A tyrosine stands out on one loop of a pectate lyase from Streptosporangium, close to a leucine and a phenylalanine. Together with nearby strands, this loop forms the site for a 79-residue minibinder. Every structure and outcome here comes from prediction, so effects on binding are plausible estimates and none has been measured.

Target sequence: MGQVPHAAVVLEGLDEQQGENFGKLYRSCGNCSKQYQRNVVISNVVATTPGKVIAGINTNYGDTARLSSIRIVDDSSRKVVICGKYKGVTSGEPSHIGSGADGVNCLYSSSDISYS

Starting binder: DEDQVIKISDGMDEEDVKESLKNLQGYIKSLVKKSGEPYEVELIGYGIKLTMDKDLNLSAEFTDPDAEKVDITVIIRKL

Predicted complex (target, then binder):
């Protein structure tokens, strides 16, 4: 299998009506009818608005999120969740069970996160 | 200065891809809007063809008929 051609696009000049608030950068589906382990790697990102979650994952399916070089801007109240941990379900609503680095599912250390 | 990289290494089925791209679209819009600078967004698919236009219309088409899940990398580069 060969790698298919990739699309690259230049984005500029987005108007206010097109730009919605940043909610989550990545969220494993918490209530999809089919569930499986998902692993994400996120590096060198900036949360420059009142975004709520960088990575949200379902630990009961063994998900991992490896994070590095994450910069959080203007969050003195520490409201942004770096790595949210959930119990995923196949119907209904997932349960929030915690957050933060743990060496198992949320893979990062304090040196990977900076606030400014 | 450095590329922003989001890689999902264990693959996603087609519905999962659509949900992930929706979240990424929101992040990309916020990033471009807040900076006021142009960005290049590169979508790299392994077993899938990804496209995005300047209005952030995203599409995905599996290109490997034997694959149930595909890997996706998104690289965001400030110009």
């Amino acid at each position: 299998m060969g790698q298919v051609p990739h699309a690259a696009v230049v984005l500029e000049g987005l108007d206010e009506q097109q730009g919605e608030n940043f909610g989550k950068l990545y969220r494993s589906c918490g209530n999809c009818s089919k569930q499986y382990q998902r692993n994400v790697v996120i590096s060198n990102v900036v949360a420059t608005t009142p975004g709520k979650v960088i990575a949200g994952i379902n630990t009961n399916y063994g998900d991992t999120a490896r994070l590095s070089s994450i910069r959080i801007v203007d969050d003195s109240s520490r409201k942004v969740v770096i790595c949210g941990k959930y119990k995923g379900v196949t119907s209904g609503e997932p349960s929030h069970i915690g957050s933060g680095a743990d060496g198992v599912n949320c893979l990062y250390s304090s040196s990977d996160i900076s606030y400014s | 200065d450095e590329d922003q990289v989001i890689k999902i290494s264990d693959g996603m089925d087609e519905e999962d891809v659509k949900e992930s791209l929706k979240n990424l679209q929101g992040y990309i819009k916020s990033l471009v809007k807040k900076s006021g600078e142009p960005y290049e967004v590169e979508l790299i698919g392994y077993g899938i063809k990804l496209t995005m236009d300047k209005d952030l219309n995203l599409s995905a088409e599996f290109t490997d008929p034997d694959a149930e899940k595909v890997d996706i990398t998104v690289i965001i580069r400030k110009l």

That tyrosine is the target's Tyr26. The binder's first strand pairs with the target from Asn39 to Ser43, and its second strand from Ala7 to Leu11, while its helix lies against the loops around target Leu14 and Phe22. The starting design is the initial running best, and each new design is made from the running best and compared with it.

S9L, in the binder's first strand, ranks worse. Leucine keeps the serine's backbone hydrogen bond with target Asn39 and adds packing on target Val41. However, the binder shifts, and its helix loses contact with target Leu11, Leu14 and Gln18. The local gain seems to cost a good fit elsewhere.

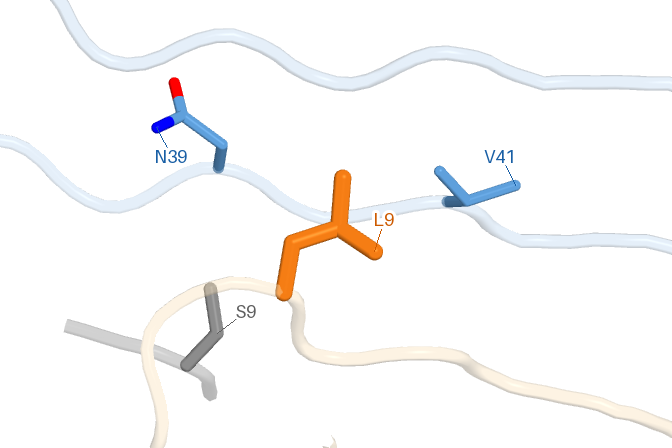
S9L beside target Asn39 and Val41, with the old side chain in gray, the new one in orange and target residues in blue. The close-ups each come from a single predicted structure, whose polar contacts are dashed; the description keeps to bonds found in a majority of the models.

With I6P, the design ranks far worse. Binder Ile6 packs against target Leu25 and Ile42, whereas the proline variant has no reliable placement. Proline gives up that hydrophobic reach and restricts the backbone, which probably disrupts the paired strand.

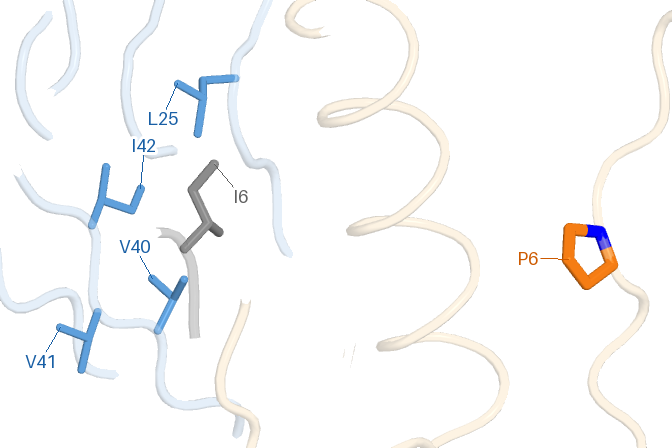
I6P laid onto the earlier pose, near target Leu25, Val40, Val41 and Ile42.

Q4N makes the modelled interface deteriorate sharply. Binder Gln4, early in the first strand, rests on target Asn44 and Val45, and with asparagine the complex cannot be predicted with confidence. The amide survives but sits one carbon closer to the backbone, so reach or strand preference may matter here.

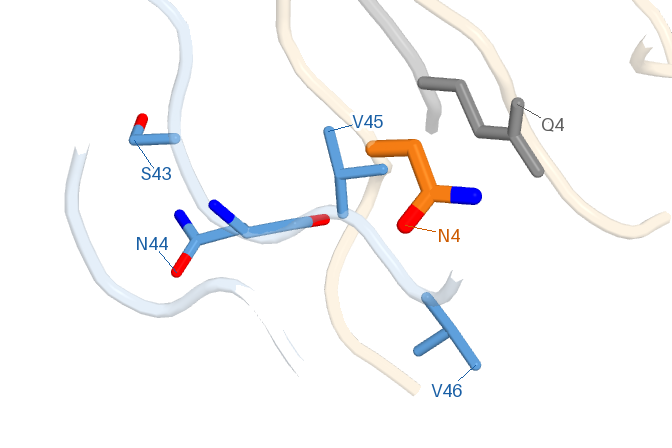
Q4N with target Ser43, Asn44, Val45 and Val46.

V41A, in the binder's second strand, ranks worse. The valine pairs backbone to backbone with target Val9, but alanine holds no consistent contact. The binder moves, forming a salt bridge from its Lys18 to target Glu12 while its Tyr27 leaves target Phe22. Branched valine favors strands more than alanine does and may keep the pairing in place.

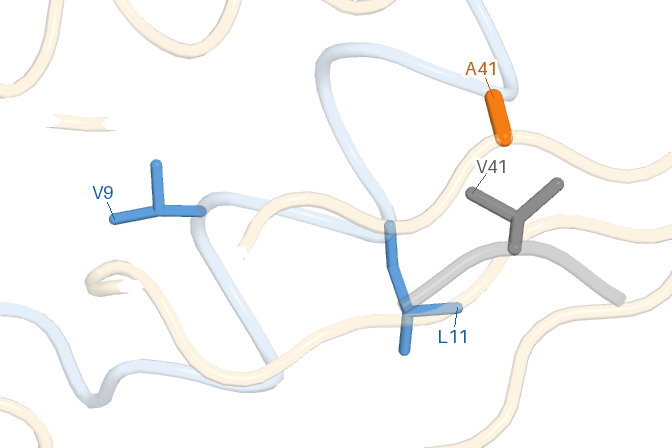
V41A with target Val9 and Leu11.

The pair E2K and I28R ranks worse. Binder residue 2 trades a hydrogen bond to target Asn44 for simple packing. In the helix, where Ile28 only grazed target Leu11, arginine bonds to the backbone of target Leu11 and Glu12. Binder Tyr39 meanwhile loses its own backbone bond to that leucine, suggesting competition, though neither substitution can be blamed alone.

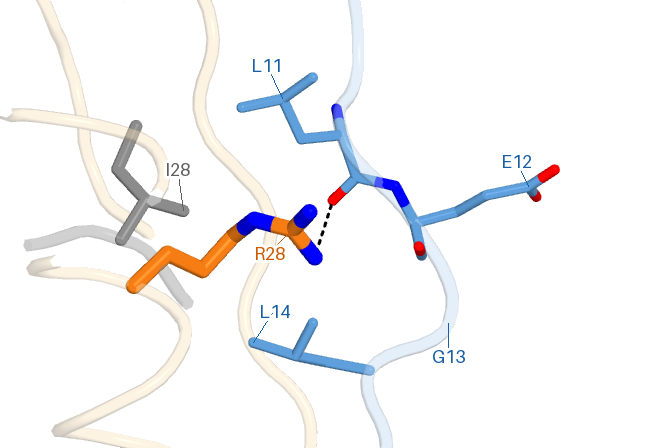
I28R with target Leu11, Glu12, Gly13 and Leu14.

Y27E with L43E ranks far worse, and no dependable pose emerges. Binder Tyr27 normally lays its ring on target Phe22 and Leu25 and bonds to the backbone of target Val46, while binder Leu43 pairs with target Ala7. Either glutamate could be costly, since each puts a charge into largely nonpolar surroundings.

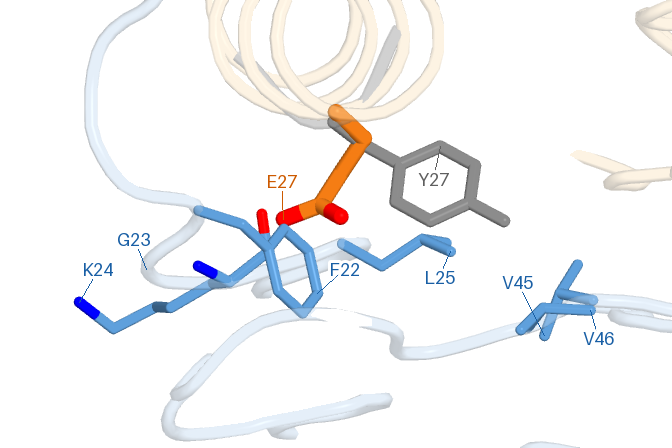
Y27E laid onto the earlier pose, near target Phe22, Leu25, Val45 and Val46.

With I48V, in the binder's third strand, the modelled interface improves, and this becomes the running best. Isoleucine only brushed target Val4, and valine has no lasting target contact. Elsewhere, binder Tyr27 gains target Val45 and binder Met52 moves from target Val9 to Leu11. The benefit is presumably indirect, perhaps from a small adjustment of the binder's own packing.

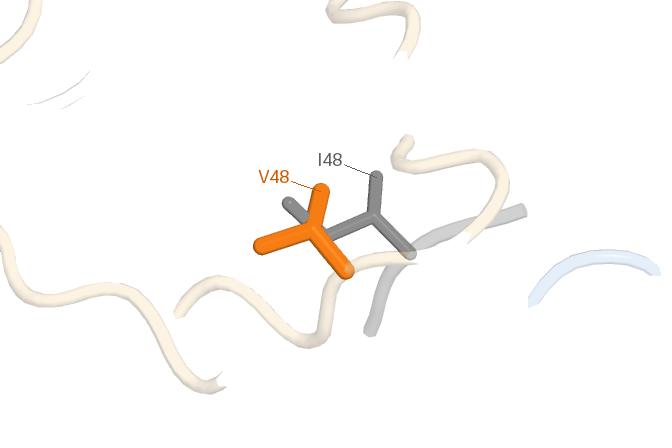
I48V, with no target residue near enough to draw.

Together, K7P and S30E rank far worse. Binder Lys7 pairs through its backbone with target Val41, and binder Ser30 sits against target Asn21 and Phe22. The variant cannot be placed reliably. Proline lacks the amide hydrogen used in strand pairing, and glutamate brings bulk and charge to the helix face, so either could be responsible.

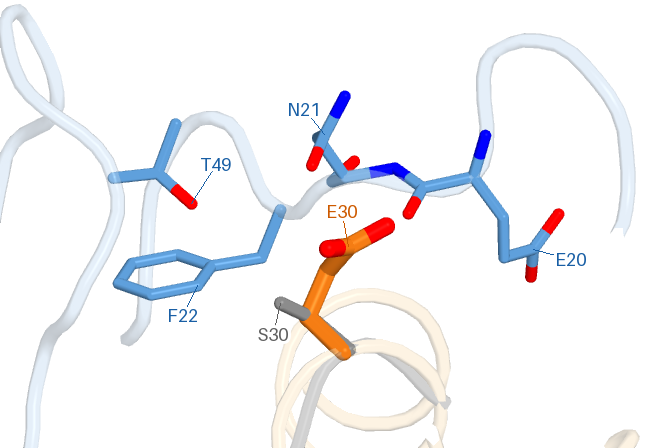
S30E laid onto the earlier pose, near target Glu20, Asn21, Phe22 and Thr49.

S30N ranks better and joins I48V in the running best. Where the binder's serine touched target Asn21 and Phe22, asparagine packs on Phe22 alone. A small neutral amide is a reasonable fit between an aromatic ring and polar loops, but the contacts do not explain the gain.

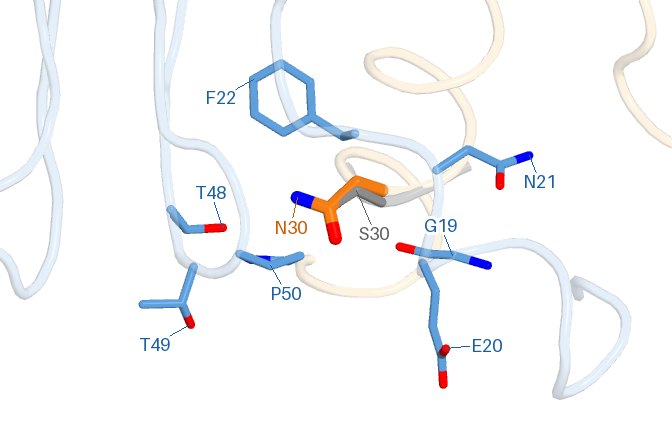
S30N with target Asn21, Phe22, Thr48 and neighboring loop residues.

With S20R and L56A, the modelled interface improves greatly, and both substitutions are carried forward. On the binder's helix, Ser20 hardly reached target Tyr26, whereas arginine packs on the ring and bonds to the backbone of target Arg27. It also approaches the like charge of target Arg38, which may be offset by a new salt bridge between that residue and binder Asp10. In the binder's fourth strand, alanine keeps the leucine's contact with target Leu11 but gives up Leu14, and binder Asp13 loses its hydrogen bonds to target Tyr36. The arginine offers the more visible explanation, but the credit belongs to the pair.

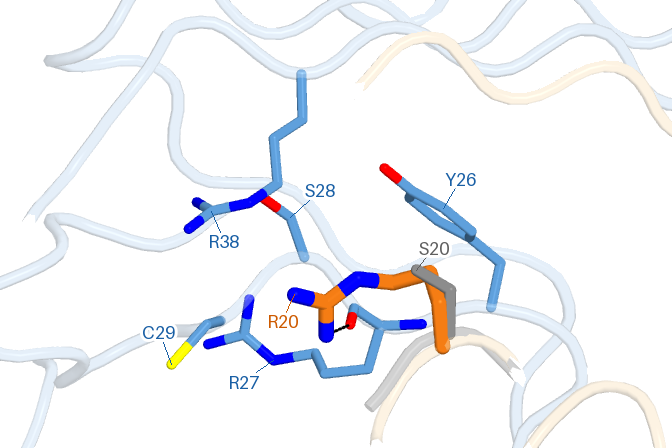
S20R with target Tyr26, Arg27, Ser28, Cys29 and Arg38.

G45W ranks far worse. Glycine, in the binder's second strand, scarcely meets target Val4 and Pro5. Tryptophan adds a backbone bond to target Pro5 and covers Pro5, His6 and Ala7, while binder Ile6 and Leu43 lose some packing. These contacts do not account for so large a drop, though the binder's fold may need glycine's small size or flexibility.

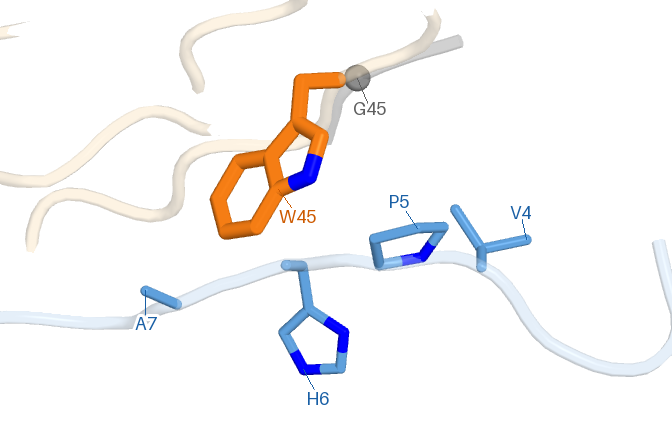
G45W with target Val4, Pro5, His6 and Ala7.

I44R ranks about the same and is not kept. Binder Ile44 packs on target Val4 and His6, while arginine merely skims His6. Binder Lys34 also gains a bond to the backbone of target Thr49. The isoleucine's packing appears dispensable.

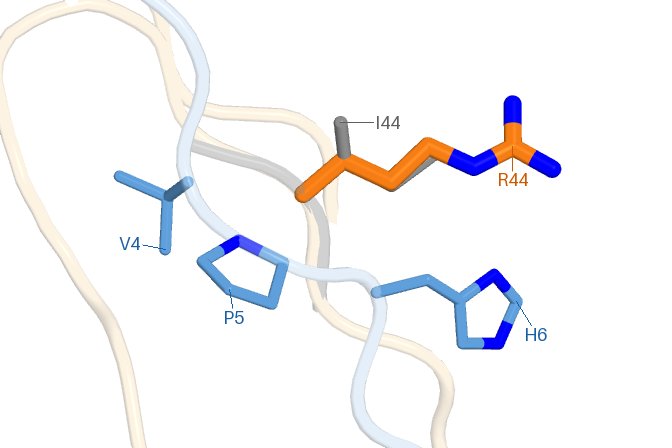
I44R with target Val4, Pro5 and His6.

Under S9Y, the modelled interface deteriorates severely. The binder's serine pairs with target Asn39, but the tyrosine variant finds no convincing pose. As with leucine, a larger side chain seems hard to accommodate at this end of the strand.

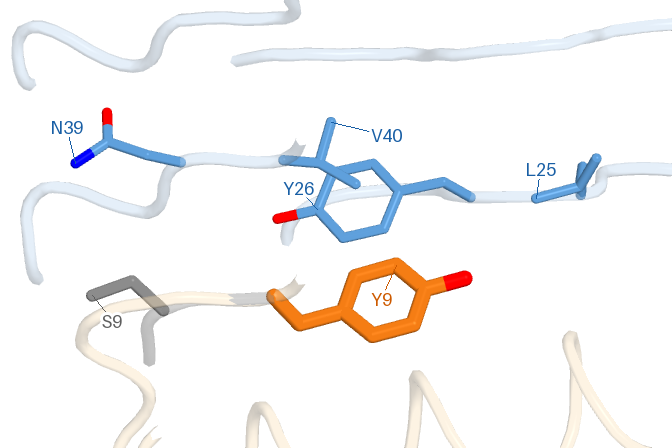
S9Y laid onto the earlier pose, near target Leu25, Tyr26, Asn39 and Val40.

D13M, in a binder loop, ranks far worse. The aspartate is by now only lightly in touch with target Lys34 and Tyr36. Methionine packs on both and restores a backbone bond to Tyr36, but binder Asp10 loses its salt bridge with target Arg38. Removing a negative charge near this basic patch may cost more than the packing returns.

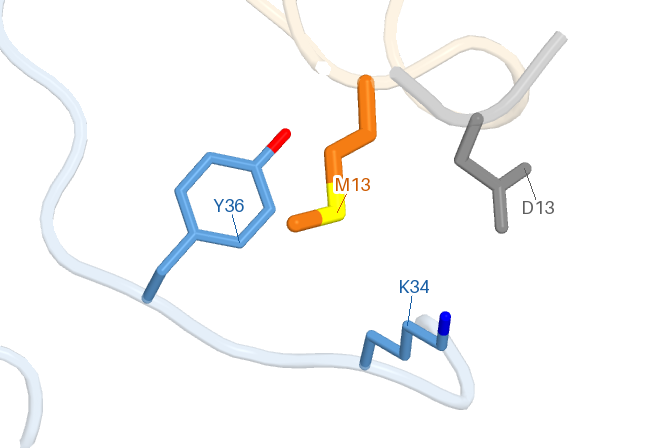
D13M with target Lys34 and Tyr36.

Combining K7R and D55E makes the modelled interface deteriorate. Binder Arg7 retains the lysine's backbone pairing with target Val41 and adds packing there. Binder Glu55 remains peripheral like the aspartate, grazing target Gln18 as well as Leu14. Binder Asp16 leaves target Cys32, but both charges are preserved and the contacts give no clear cause.

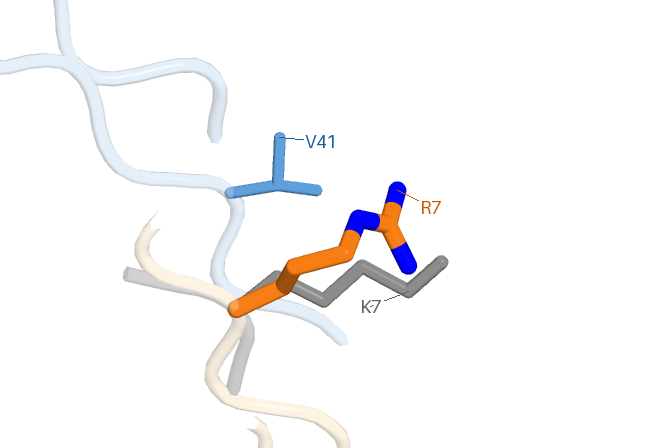
K7R with target Val41.

S9T with R20L ranks far worse. Binder Thr9 loses the serine's backbone bond to target Asn39. Binder Leu20 hardly reaches target Tyr26 and cannot replace the arginine's bond to target Arg27, and the salt bridge from binder Asp10 disappears too. The result fits a need for both serine and arginine, without separating their roles.

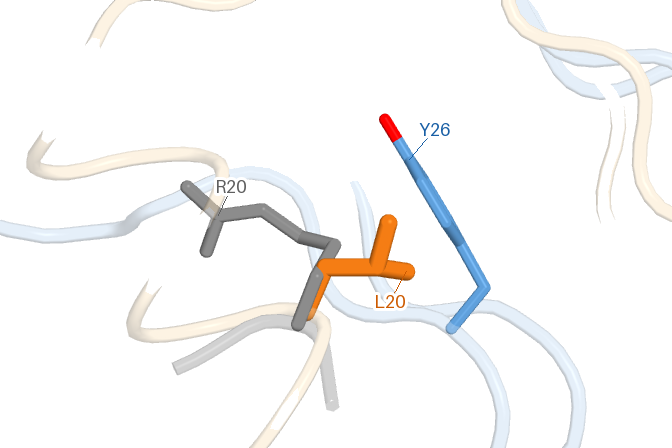
R20L beside target Tyr26, with the old binder laid onto the new pose.

With L50Q, in the binder's third strand, the design ranks far worse. Leucine makes only glancing contact with target Ala7, and glutamine makes none consistently. Yet the pose shifts, and binder Ile6 and Tyr27 lose target Val45 and Phe22, respectively. The leucine probably supports a hydrophobic interior that tolerates an amide poorly.

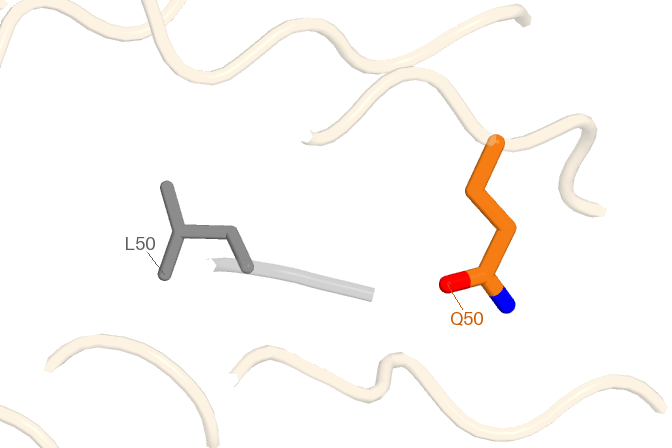
L50Q with the old binder laid onto the new pose and no target residue near enough to draw.

The reversion N30S leaves the ranking essentially unchanged, and asparagine stays. In the running best, binder Asn30 packs on target Phe22 and now also bonds to target Thr48. Serine drops that bond and barely meets the ring, while binder Lys34 picks up Thr48. Asparagine's earlier advantage apparently depends on the rest of the binder.

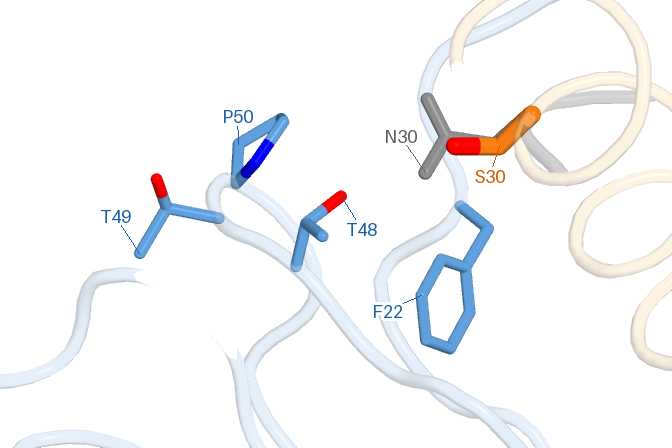
N30S with target Phe22, Thr48, Thr49 and Pro50.

K54N, in a binder loop, also ranks about level and is not kept. Lysine lies at the fringe of target Leu11 and Leu14, and asparagine brushes these along with target Val9 and Val10. Neither makes a firm contact, which may explain why the charge matters little.

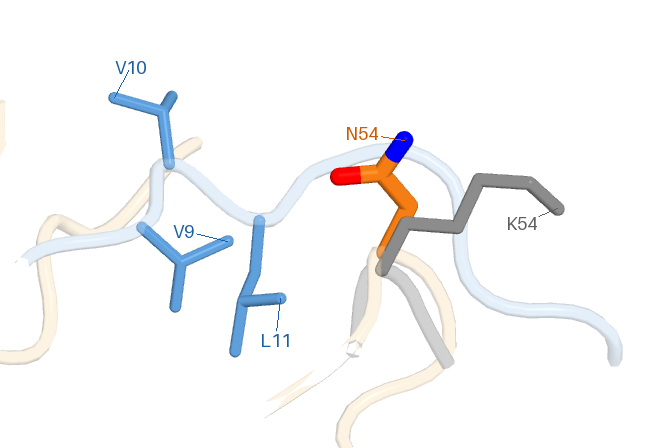
K54N with target Val9, Val10 and Leu11.

The best design overall carries S20R, S30N, I48V and L56A. It ranks far better than the start, and its interface is predicted with confidence.

Final binder: DEDQVIKISDGMDEEDVKERLKNLQGYIKNLVKKSGEPYEVELIGYGVKLTMDKDANLSAEFTDPDAEKVDITVIIRKL

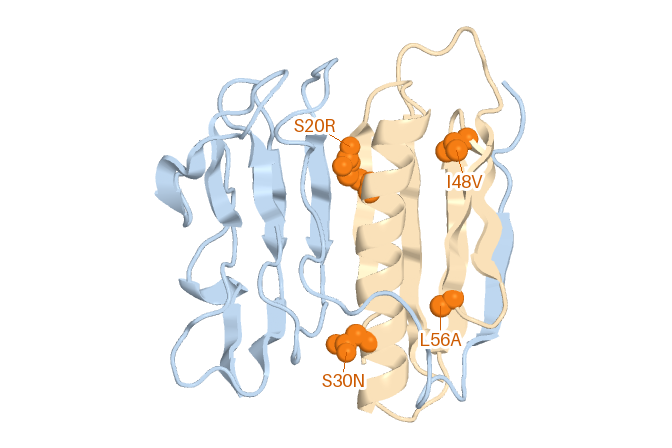
The whole final complex, with the target in pale blue, the binder in pale orange and side chains that differ from the start as orange spheres.

For this target, the predictions favor a binder that pairs with both target strands. Binder Val5, Lys7 and Ser9 run along target Ser43, Val41 and Asn39, while binder Tyr39, Val41 and Leu43 run along target Leu11, Val9 and Ala7. These binder strands are best served by glutamine at 4, a branched hydrophobic residue at 6 and 41, small serine at 9 and glycine at 45.

On the binder's helix, the favored designs have an aromatic residue at 27 against target Phe22 and Leu25, and a small neutral polar residue at 30. Arginine at 20, reaching target Tyr26 and the backbone of Arg27, is favored in combination with alanine at 56. Acidic binder residues at 10, 13 and 16 suit the basic patch around target Lys34 and Arg38. Behind the interface, the binder does best with valine at 48 and hydrophobic leucine at 50, while its positions 44 and 54 appear more forgiving.

The predictions argue against proline in the paired strand, bulk at binder positions 9 and 45, and polar or charged groups in place of supporting hydrophobic residues. Extra contacts are not enough in themselves, since several designs gain them locally and still rank worse.